# Mutating a minibinder against a fructose-specific PTS IIA component

The target was the fructose-specific IIA component of the PTS system from *Alkalibacter saccharofermentans* DSM 14828.

Target sequence: MEKTYSEELINDELIFTAQDFKTKDEIIEFMSQRMHMLGRLNDYQTYIQSVHDREKCFPTCIGFGIAIPHGKSEGVKTPTVAFMNLKQEIMWNEEEEVNLIFLLAVPVEASSNYHLKVLAELSKKLIEEDFRERLKNLGDKKEICNMLTFHIN

Starting binder: QKKKATEEELEEAEELLEKFREEFGDDYADLVKEFEKLVKKAKGGKLSSEEMKLIYRLMYNFYLFIKDQ

Here is the predicted structure of the unmutated complex.
């Protein structure tokens, strides 16, 4: 049986739909708190500081309303991806708005690079307009989870 | 409404891809191959400037992410 890396990285409880947050910091804090509550983090403060520090270097908005905030940190227990879509776009930096957020948590010591393979597959999908539009408009966590489940050998 | 990728955007993407290949090509061959395909598609005039920006920023974020290991 092929192992589905995305199912180990994300599940229904890490998907947040039709949210009404107004700031980048609120979004990162909410999603990080959920990761922590689900046992994905060893040290919440260490992790969230790494995400904020990364964002301060150059914000992770990548176009088409998408941001990929992330932290590689000793505060991460299990590699994790969380997803949020927003009812309305918010400013991620001085110029760009987002309404699709992928928050990534990666431990500093990983036995494999399977999380990078999942990110590569996600990257291929994000280039497709239909994929982006579905993620923006869907409210069903199960359907979004299925879309974000990639099969990698 | 879609603008085609500019020559400058293509050059920047090719430079980043080359750094990616040099530093990570053996260990991350699948990821490198996928970005190579995307940059090749852009060189054929098949991608907009906005799509090229997405690809560039994805490569850049992954480059930094991997380099920090």
């Amino acid at each position: 049986m092929e192992k589905t890396y995305s199912e180990e990285l994300i599940n229904d409880e890490l998907i947040f739909t039709a949210q009404d947050f107004k700031t980048k910091d609120e979004i990162i804090e909410f999603m990080s708190q959920r990761m922590h509550m689900l046992g994905r983090l060893n040290d919440y403060q260490t992790y969230i500081q790494s995400v904020h520090d990364r964002e301060k270097c150059f914000p992770t908005c990548i176009g088409f309303g998408i941001a990929i905030p992330h932290g590689k940190s000793e505060g991460v227990k299990t590699p994790t991806v969380a997803f949020m879509n927003l009812k309305q776009e918010i400013m991620w930096n001085e110029e760009e708005e987002v309404n699709l957020i992928f928050l990534l948590a990666v431990p500093v010591e990983a036995s494999s690079n399977y999380h990078l393979k999942v990110l590569a597959e996600l990257s291929k999908k994000l280039i497709e307009e239909d994929f982006r539009e579905r993620l923006k408009n869907l409210g069903d966590k199960k359907e979004i989870c299925n879309m974000l489940t990639f099969h990698i050998n | 409404q879609k603008k085609k990728a500019t020559e400058e955007e293509l050059e920047e993407a090719e430079e980043l891809l080359e750094k990616f290949r040099e530093e990570f090509g053996d260990d991350y061959a699948d990821l490198v191959k996928e970005f190579e395909k995307l940059v090749k598609k852009a060189k054929g005039g098949k991608l907009s400037s906005e799509e090229m920006k997405l690809i560039y920023r994805l490569m850049y974020n992954f480059y930094l992410f991997i380099k920090d290991q």

Every structure and binding outcome described here was computed, not measured.

## Trial 1: K53I and R57S

K53I and R57S made the binder's predicted binding worse. In helix 3, its R57 had formed a salt bridge with target E96 and a hydrogen bond to the backbone of target C61. Serine kept only the contact with target I62, while I53 lost a marginal contact. Shortening the arginine was the likelier cause, though the two were not separated.

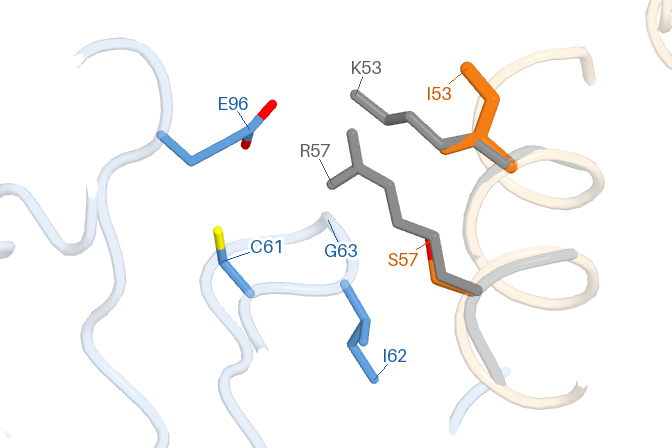
R57S and K53I near target C61, I62, G63 and E96, with old side chains gray, new ones orange and target residues blue. Dashes in these pictures mark polar contacts in a single prediction; only those that persist from model to model count as bonds in the text.

## Trial 2: E34D, K41R and L47F

E34D, K41R and L47F were a predicted improvement and became the current lead. In the binder's helix 2, D34 kept the salt bridge to target K124, though close to the like charge of target E121, and R41 made no steady contact. Loop residue F47 reached target I127, which leucine had not, a plausible but unproven source of the gain.

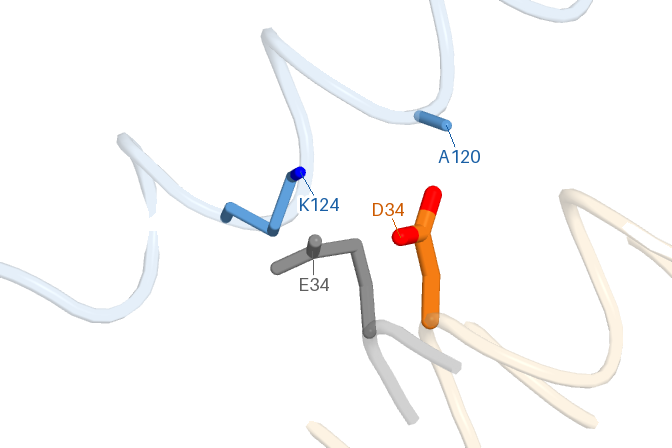
E34D beside target A120 and K124.

## Trial 3: L54D

L54D sharply decreased predicted affinity. The binder's L54 had lain against target I62, F64 and I127, and with aspartate the complex could not be modelled reliably. Burying a carboxylate in that hydrophobic patch was probably too costly.

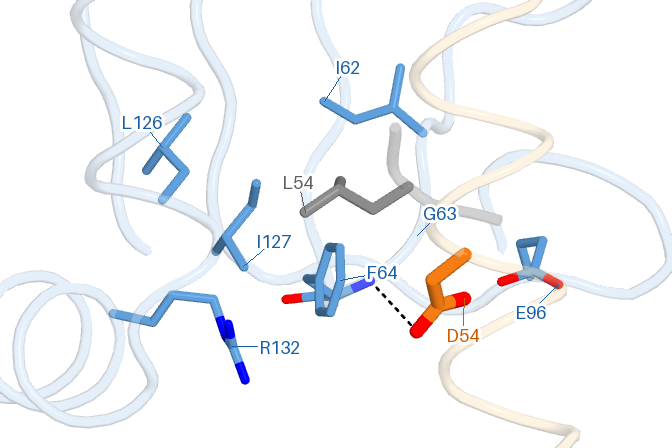
L54D amid target residues including I62, F64 and I127.

## Trial 4: L31D, K53Y and Q69E

With L31D, K53Y and Q69E, the binder was expected to be a looser partner. Yet its Y53 settled against target I62 and G63 and hydrogen-bonded to target E96, and its E69 formed a salt bridge with target K72. Binder position 31 only grazed target A120 either way. The contacts do not explain the loss.

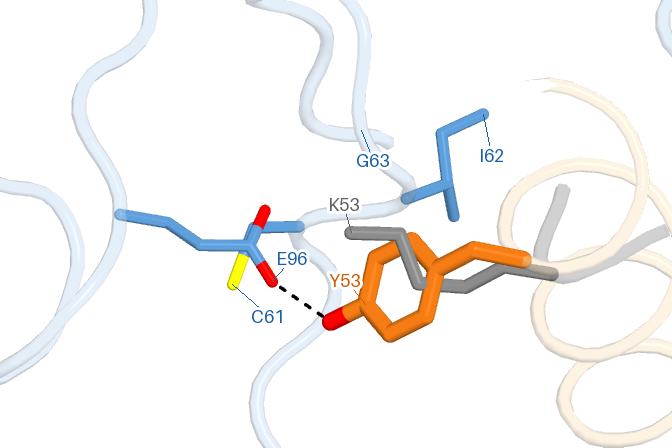
K53Y near target C61, I62, G63 and E96.

## Trial 5: L58M

L58M left predicted binding about the same and was not kept. Methionine preserved the leucine's contacts with target I62 and S123 and added target I68, while binder L54 traded target I127 for L126. One flexible hydrophobe apparently served as well as the other.

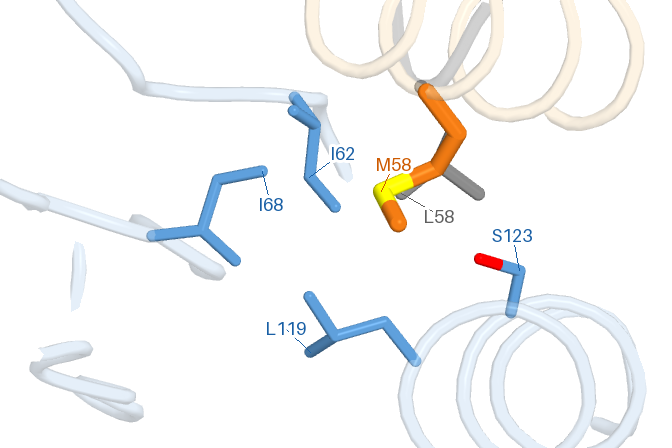
L58M among target I62, I68, L119 and S123.

## Trial 6: D34I, E50R and Y60M

D34I, E50R and Y60M were neither a predicted gain nor a loss, so the current lead stood. The binder's I34 gave up the salt bridge for nonpolar contact with target A120 and K124. Its R50 and M60 kept their predecessors' partners, target F64 and F58. Elsewhere, binder D30 paired with target K117 and binder R57 lost its backbone hydrogen bond, so effects may have cancelled.

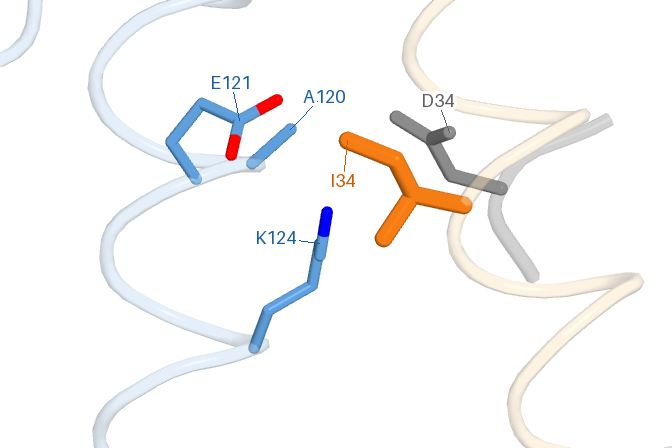
D34I beside target A120, E121 and K124.

## Trial 7: F65D

F65D increased predicted affinity and was carried forward. Late in the binder's helix 3, the phenylalanine had contacted target H70, K72, V106 and L116. Aspartate formed a salt bridge with target R54, hydrogen-bonded to target H70 and touched target H115. This basic, polar site apparently suited a carboxylate better than a ring. Other contacts shifted too: binder E51 gained a salt bridge to target R132, and binder D34 lost its own to target K124.

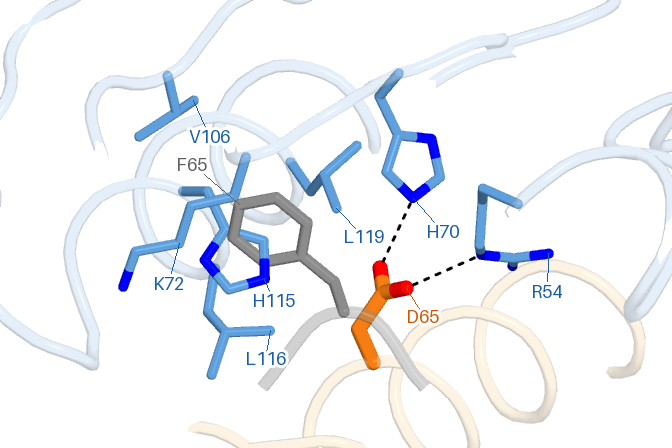
F65D with target residues including R54, H70, K72 and H115.

## Trial 8: F47W, N61A and F62L

F47W, N61A and F62L gave a far looser partner in the prediction. The binder's W47 reached target I127, which F47 was no longer steadily contacting. Its A61 hydrogen-bonded to target R54 through the backbone but had no polar side chain to offer, and its L62 held target L116 and L119 but lost A120. Shrinking these helix 3 neighbours may have outweighed anything tryptophan added.

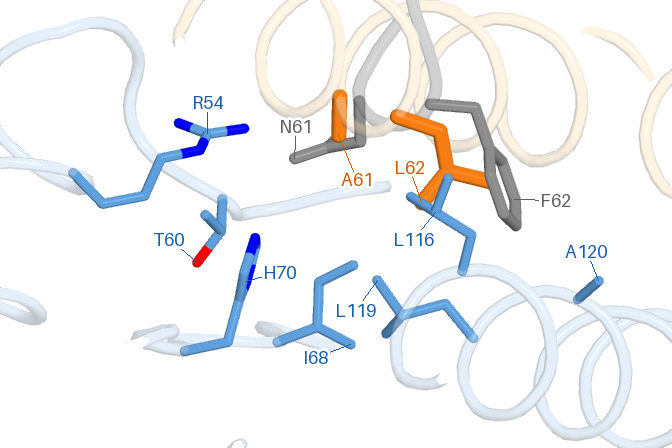
F62L and N61A near target residues including R54, L116, L119 and A120.

## Trial 9: A29P and E50R

A29P and E50R were predicted to make the binder bind better, and both joined the current lead. Its R50 lay against target F64 as glutamate had, and its F47 regained target I127. Binder position 29 made no steady contact either way, though proline might stiffen the start of helix 2. The contacts do not single out a cause, and E50R had already appeared in a neutral combination.

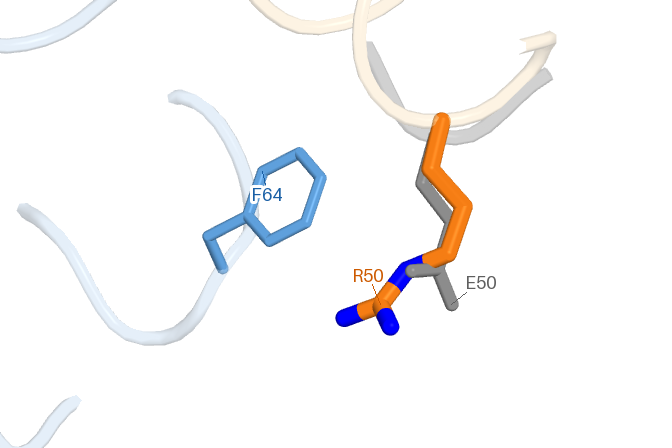
E50R beside target F64.

## Trial 10: D34I and L58V

D34I and L58V were a predicted step backward. The binder's I34 reached target A120, E121 and K124, where aspartate had only brushed K124. Its V58 kept target I62 and S123 but lost I127, as did binder L54. Since the longer methionine had been tolerated at 58, valine may have been too short.

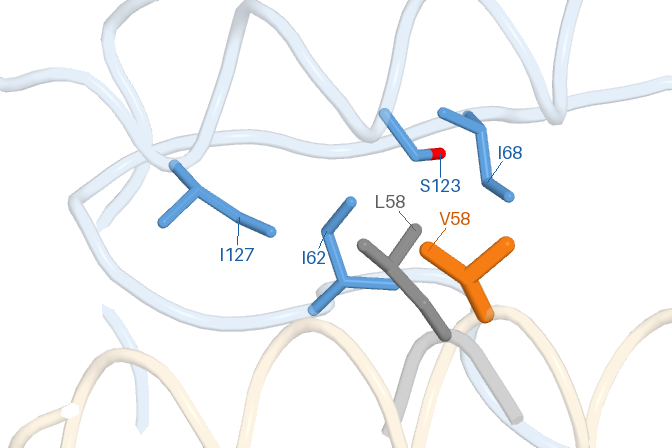
L58V among target I62, I68, S123 and I127.

## Trial 11: E18G, D34I and I66L

E18G, D34I and I66L together lowered predicted affinity. The binder's I34 again met target A120 and K124, but its L66 largely lost isoleucine's hold on target L116, and its L58 left target I127. Binder position 18 lay away from the interface, though glycine could have destabilized helix 1. No single mutation could be blamed.

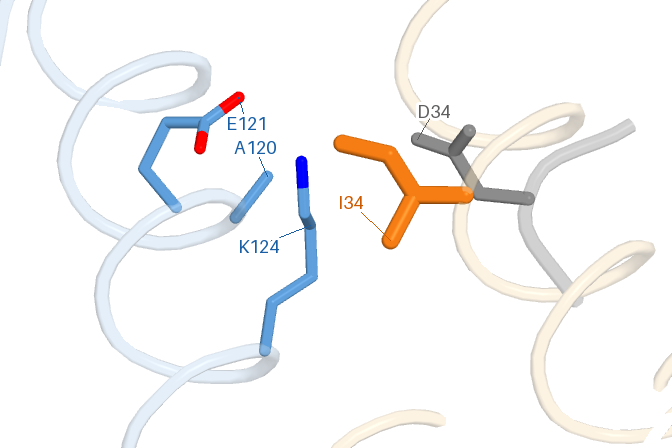
D34I near target A120, E121 and K124.

## Trial 12: F47Y

With F47Y, the binder was expected to be an essentially unchanged partner, and phenylalanine stayed. Tyrosine made only glancing contact with target I127, suggesting that close packing by this loop residue mattered little here.

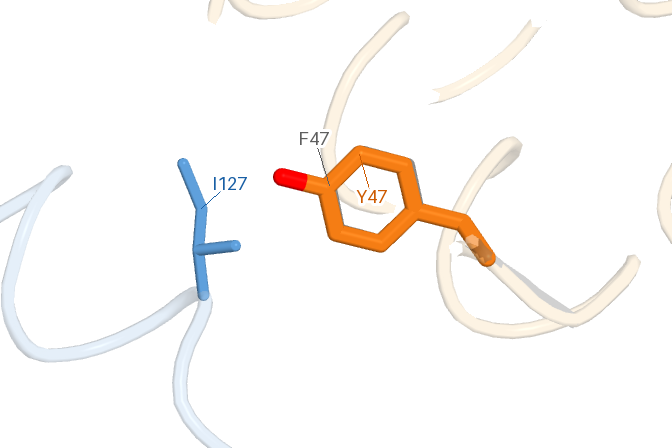
F47Y beside target I127.

## Trial 13: F62I

F62I made predicted binding worse. The binder's F62 had spanned L116, L119 and A120 on a target helix, whereas isoleucine reached only L119. Binder L38 and L58 also lost target I127. The broad ring seemed to cover this surface better than a smaller aliphatic side chain, consistent with the trial containing F62L.

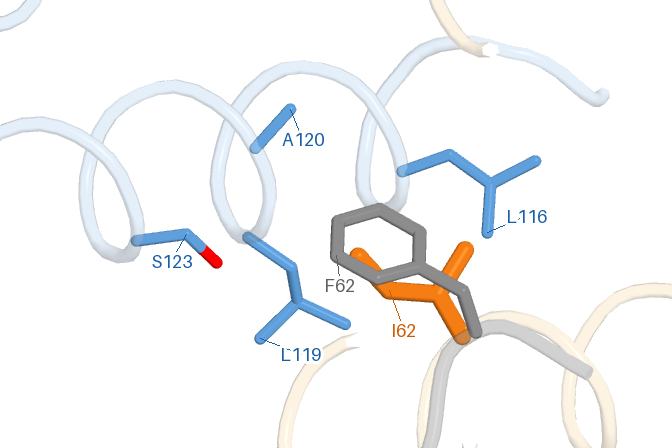
F62I facing target L116, L119, A120 and S123.

## Trial 14: E12M, D34I and F62I

E12M, D34I and F62I fell short of the current lead in predicted binding. Binder position 12 made no steady contact, and position 34 again gained target A120 and K124. The isoleucine at binder position 62 touched target L119 and A120 but missed L116. F62I had been unfavorable alone, and the accompanying mutations did not rescue it.

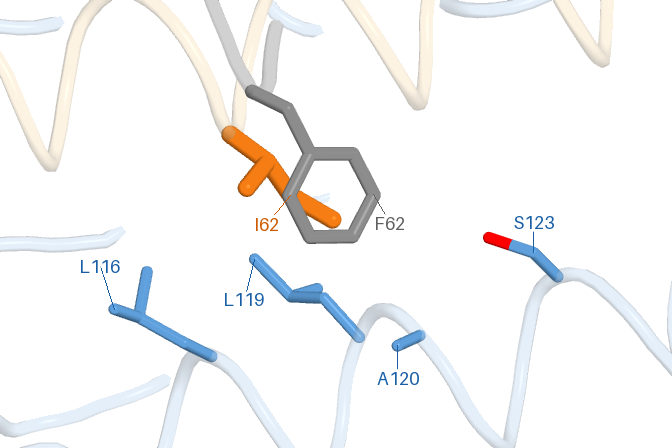
F62I against target L116, L119, A120 and S123.

## Trial 15: D34F, L38I and Y60M

D34F, L38I and Y60M raised predicted affinity and became the current lead. The binder's F34 spread across target S123, K124 and I127, replacing aspartate's marginal contact. Its I38 and M60 retained target I127 and F58, respectively. The ring was the likeliest contributor, though it was not tested alone. Hydrophobicity may not have been enough, since isoleucine at 34 had never reached S123 or I127 and never featured in an improvement.

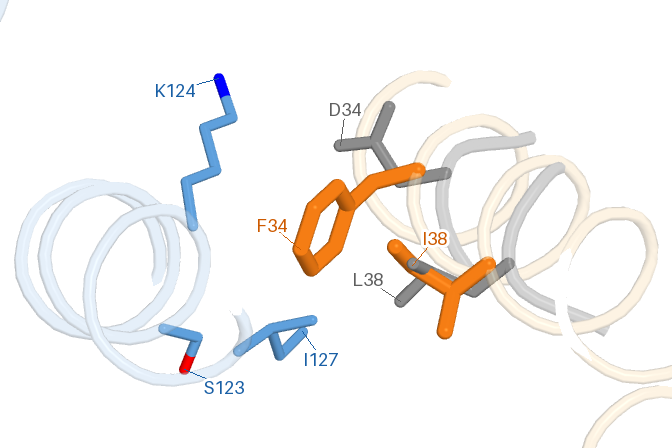
D34F and L38I beside target S123, K124 and I127.

## Trial 16: F35L

With F35L, the target was predicted to find the binder about as tight a partner, and the mutation was dropped. Neither side chain made steady contact from this helix 2 position. Small shifts elsewhere, including a hydrogen bond from binder Q69 to target S112, brought no net benefit.

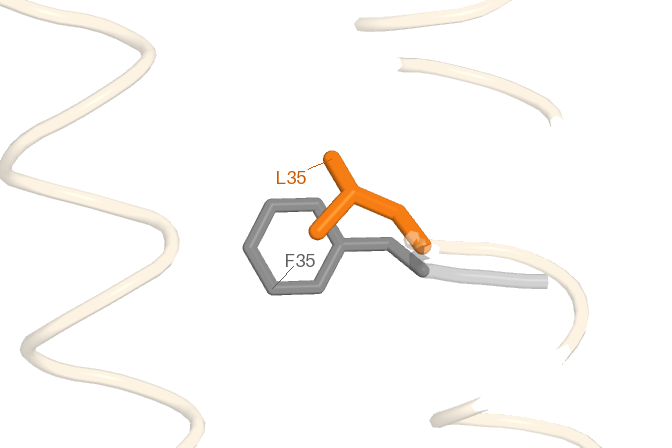
F35L, with no target residue close enough to be drawn.

## Trial 17: L58E and D65N

L58E and D65N made predicted binding far worse, leaving no trustworthy model of the complex. The binder's L58 had sat among target I62, S123 and I127, a largely nonpolar setting for a charge. Asparagine at 65 also removed the charge that had paired with target R54. Either or both could have been responsible.

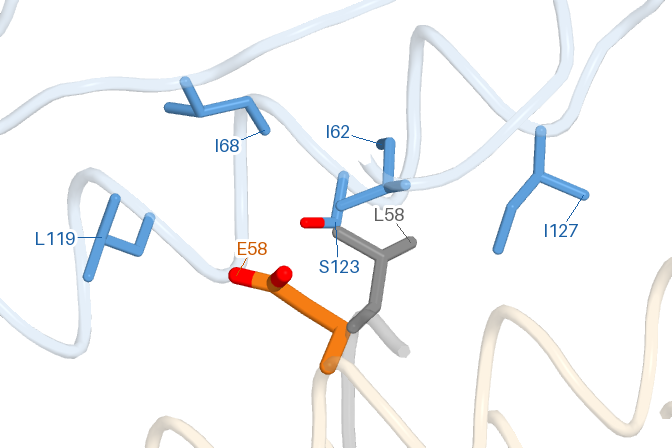
L58E among target I62, I68, L119, S123 and I127.

## The final design

The best design came from trial 15 and carried A29P, E34F, L38I, K41R, L47F, E50R, Y60M and F65D. It was predicted to bind far better than the start, with a confidently modelled interface.

Final binder: QKKKATEEELEEAEELLEKFREEFGDDYPDLVKFFEKIVKRAKGGKFSSREMKLIYRLMMNFYLDIKDQ

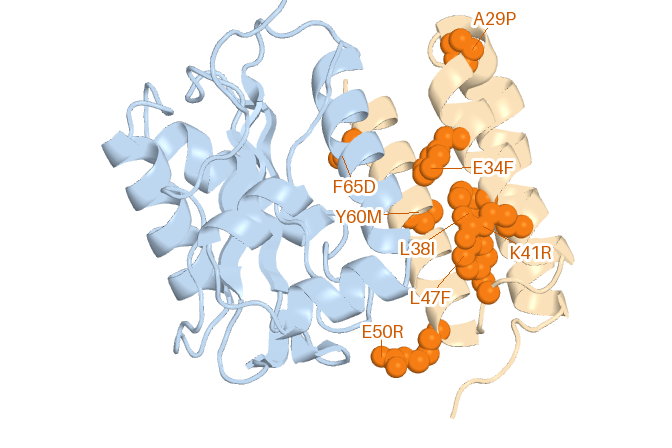
The final complex, with the target pale blue, the binder pale orange and side chains that differ from the start as orange spheres.

## What this target wants

The predictions favor a hydrophobic centre on the binder's helix 3. That means leucine at 54 against target I62, F64 and I127, leucine or methionine at 58, and phenylalanine at 62 across target L116, L119 and A120. With less direct evidence, they favor phenylalanine at binder position 34 over target S123, K124 and I127, and isoleucine at 66 against target L116.

Around that centre, they favor matched polar groups. The clearest is aspartate at binder position 65, facing target R54 and H70. Binder R57, paired with target E96, and binder N61, hydrogen-bonded to target R54, also look worth keeping, though they were changed only in combinations.

The predictions argue against an acid at binder position 54, and probably at 58, and against smaller side chains at 62 and perhaps 58. Positions 35 and 47 tolerated conservative changes, and added contacts alone did not guarantee better predicted binding.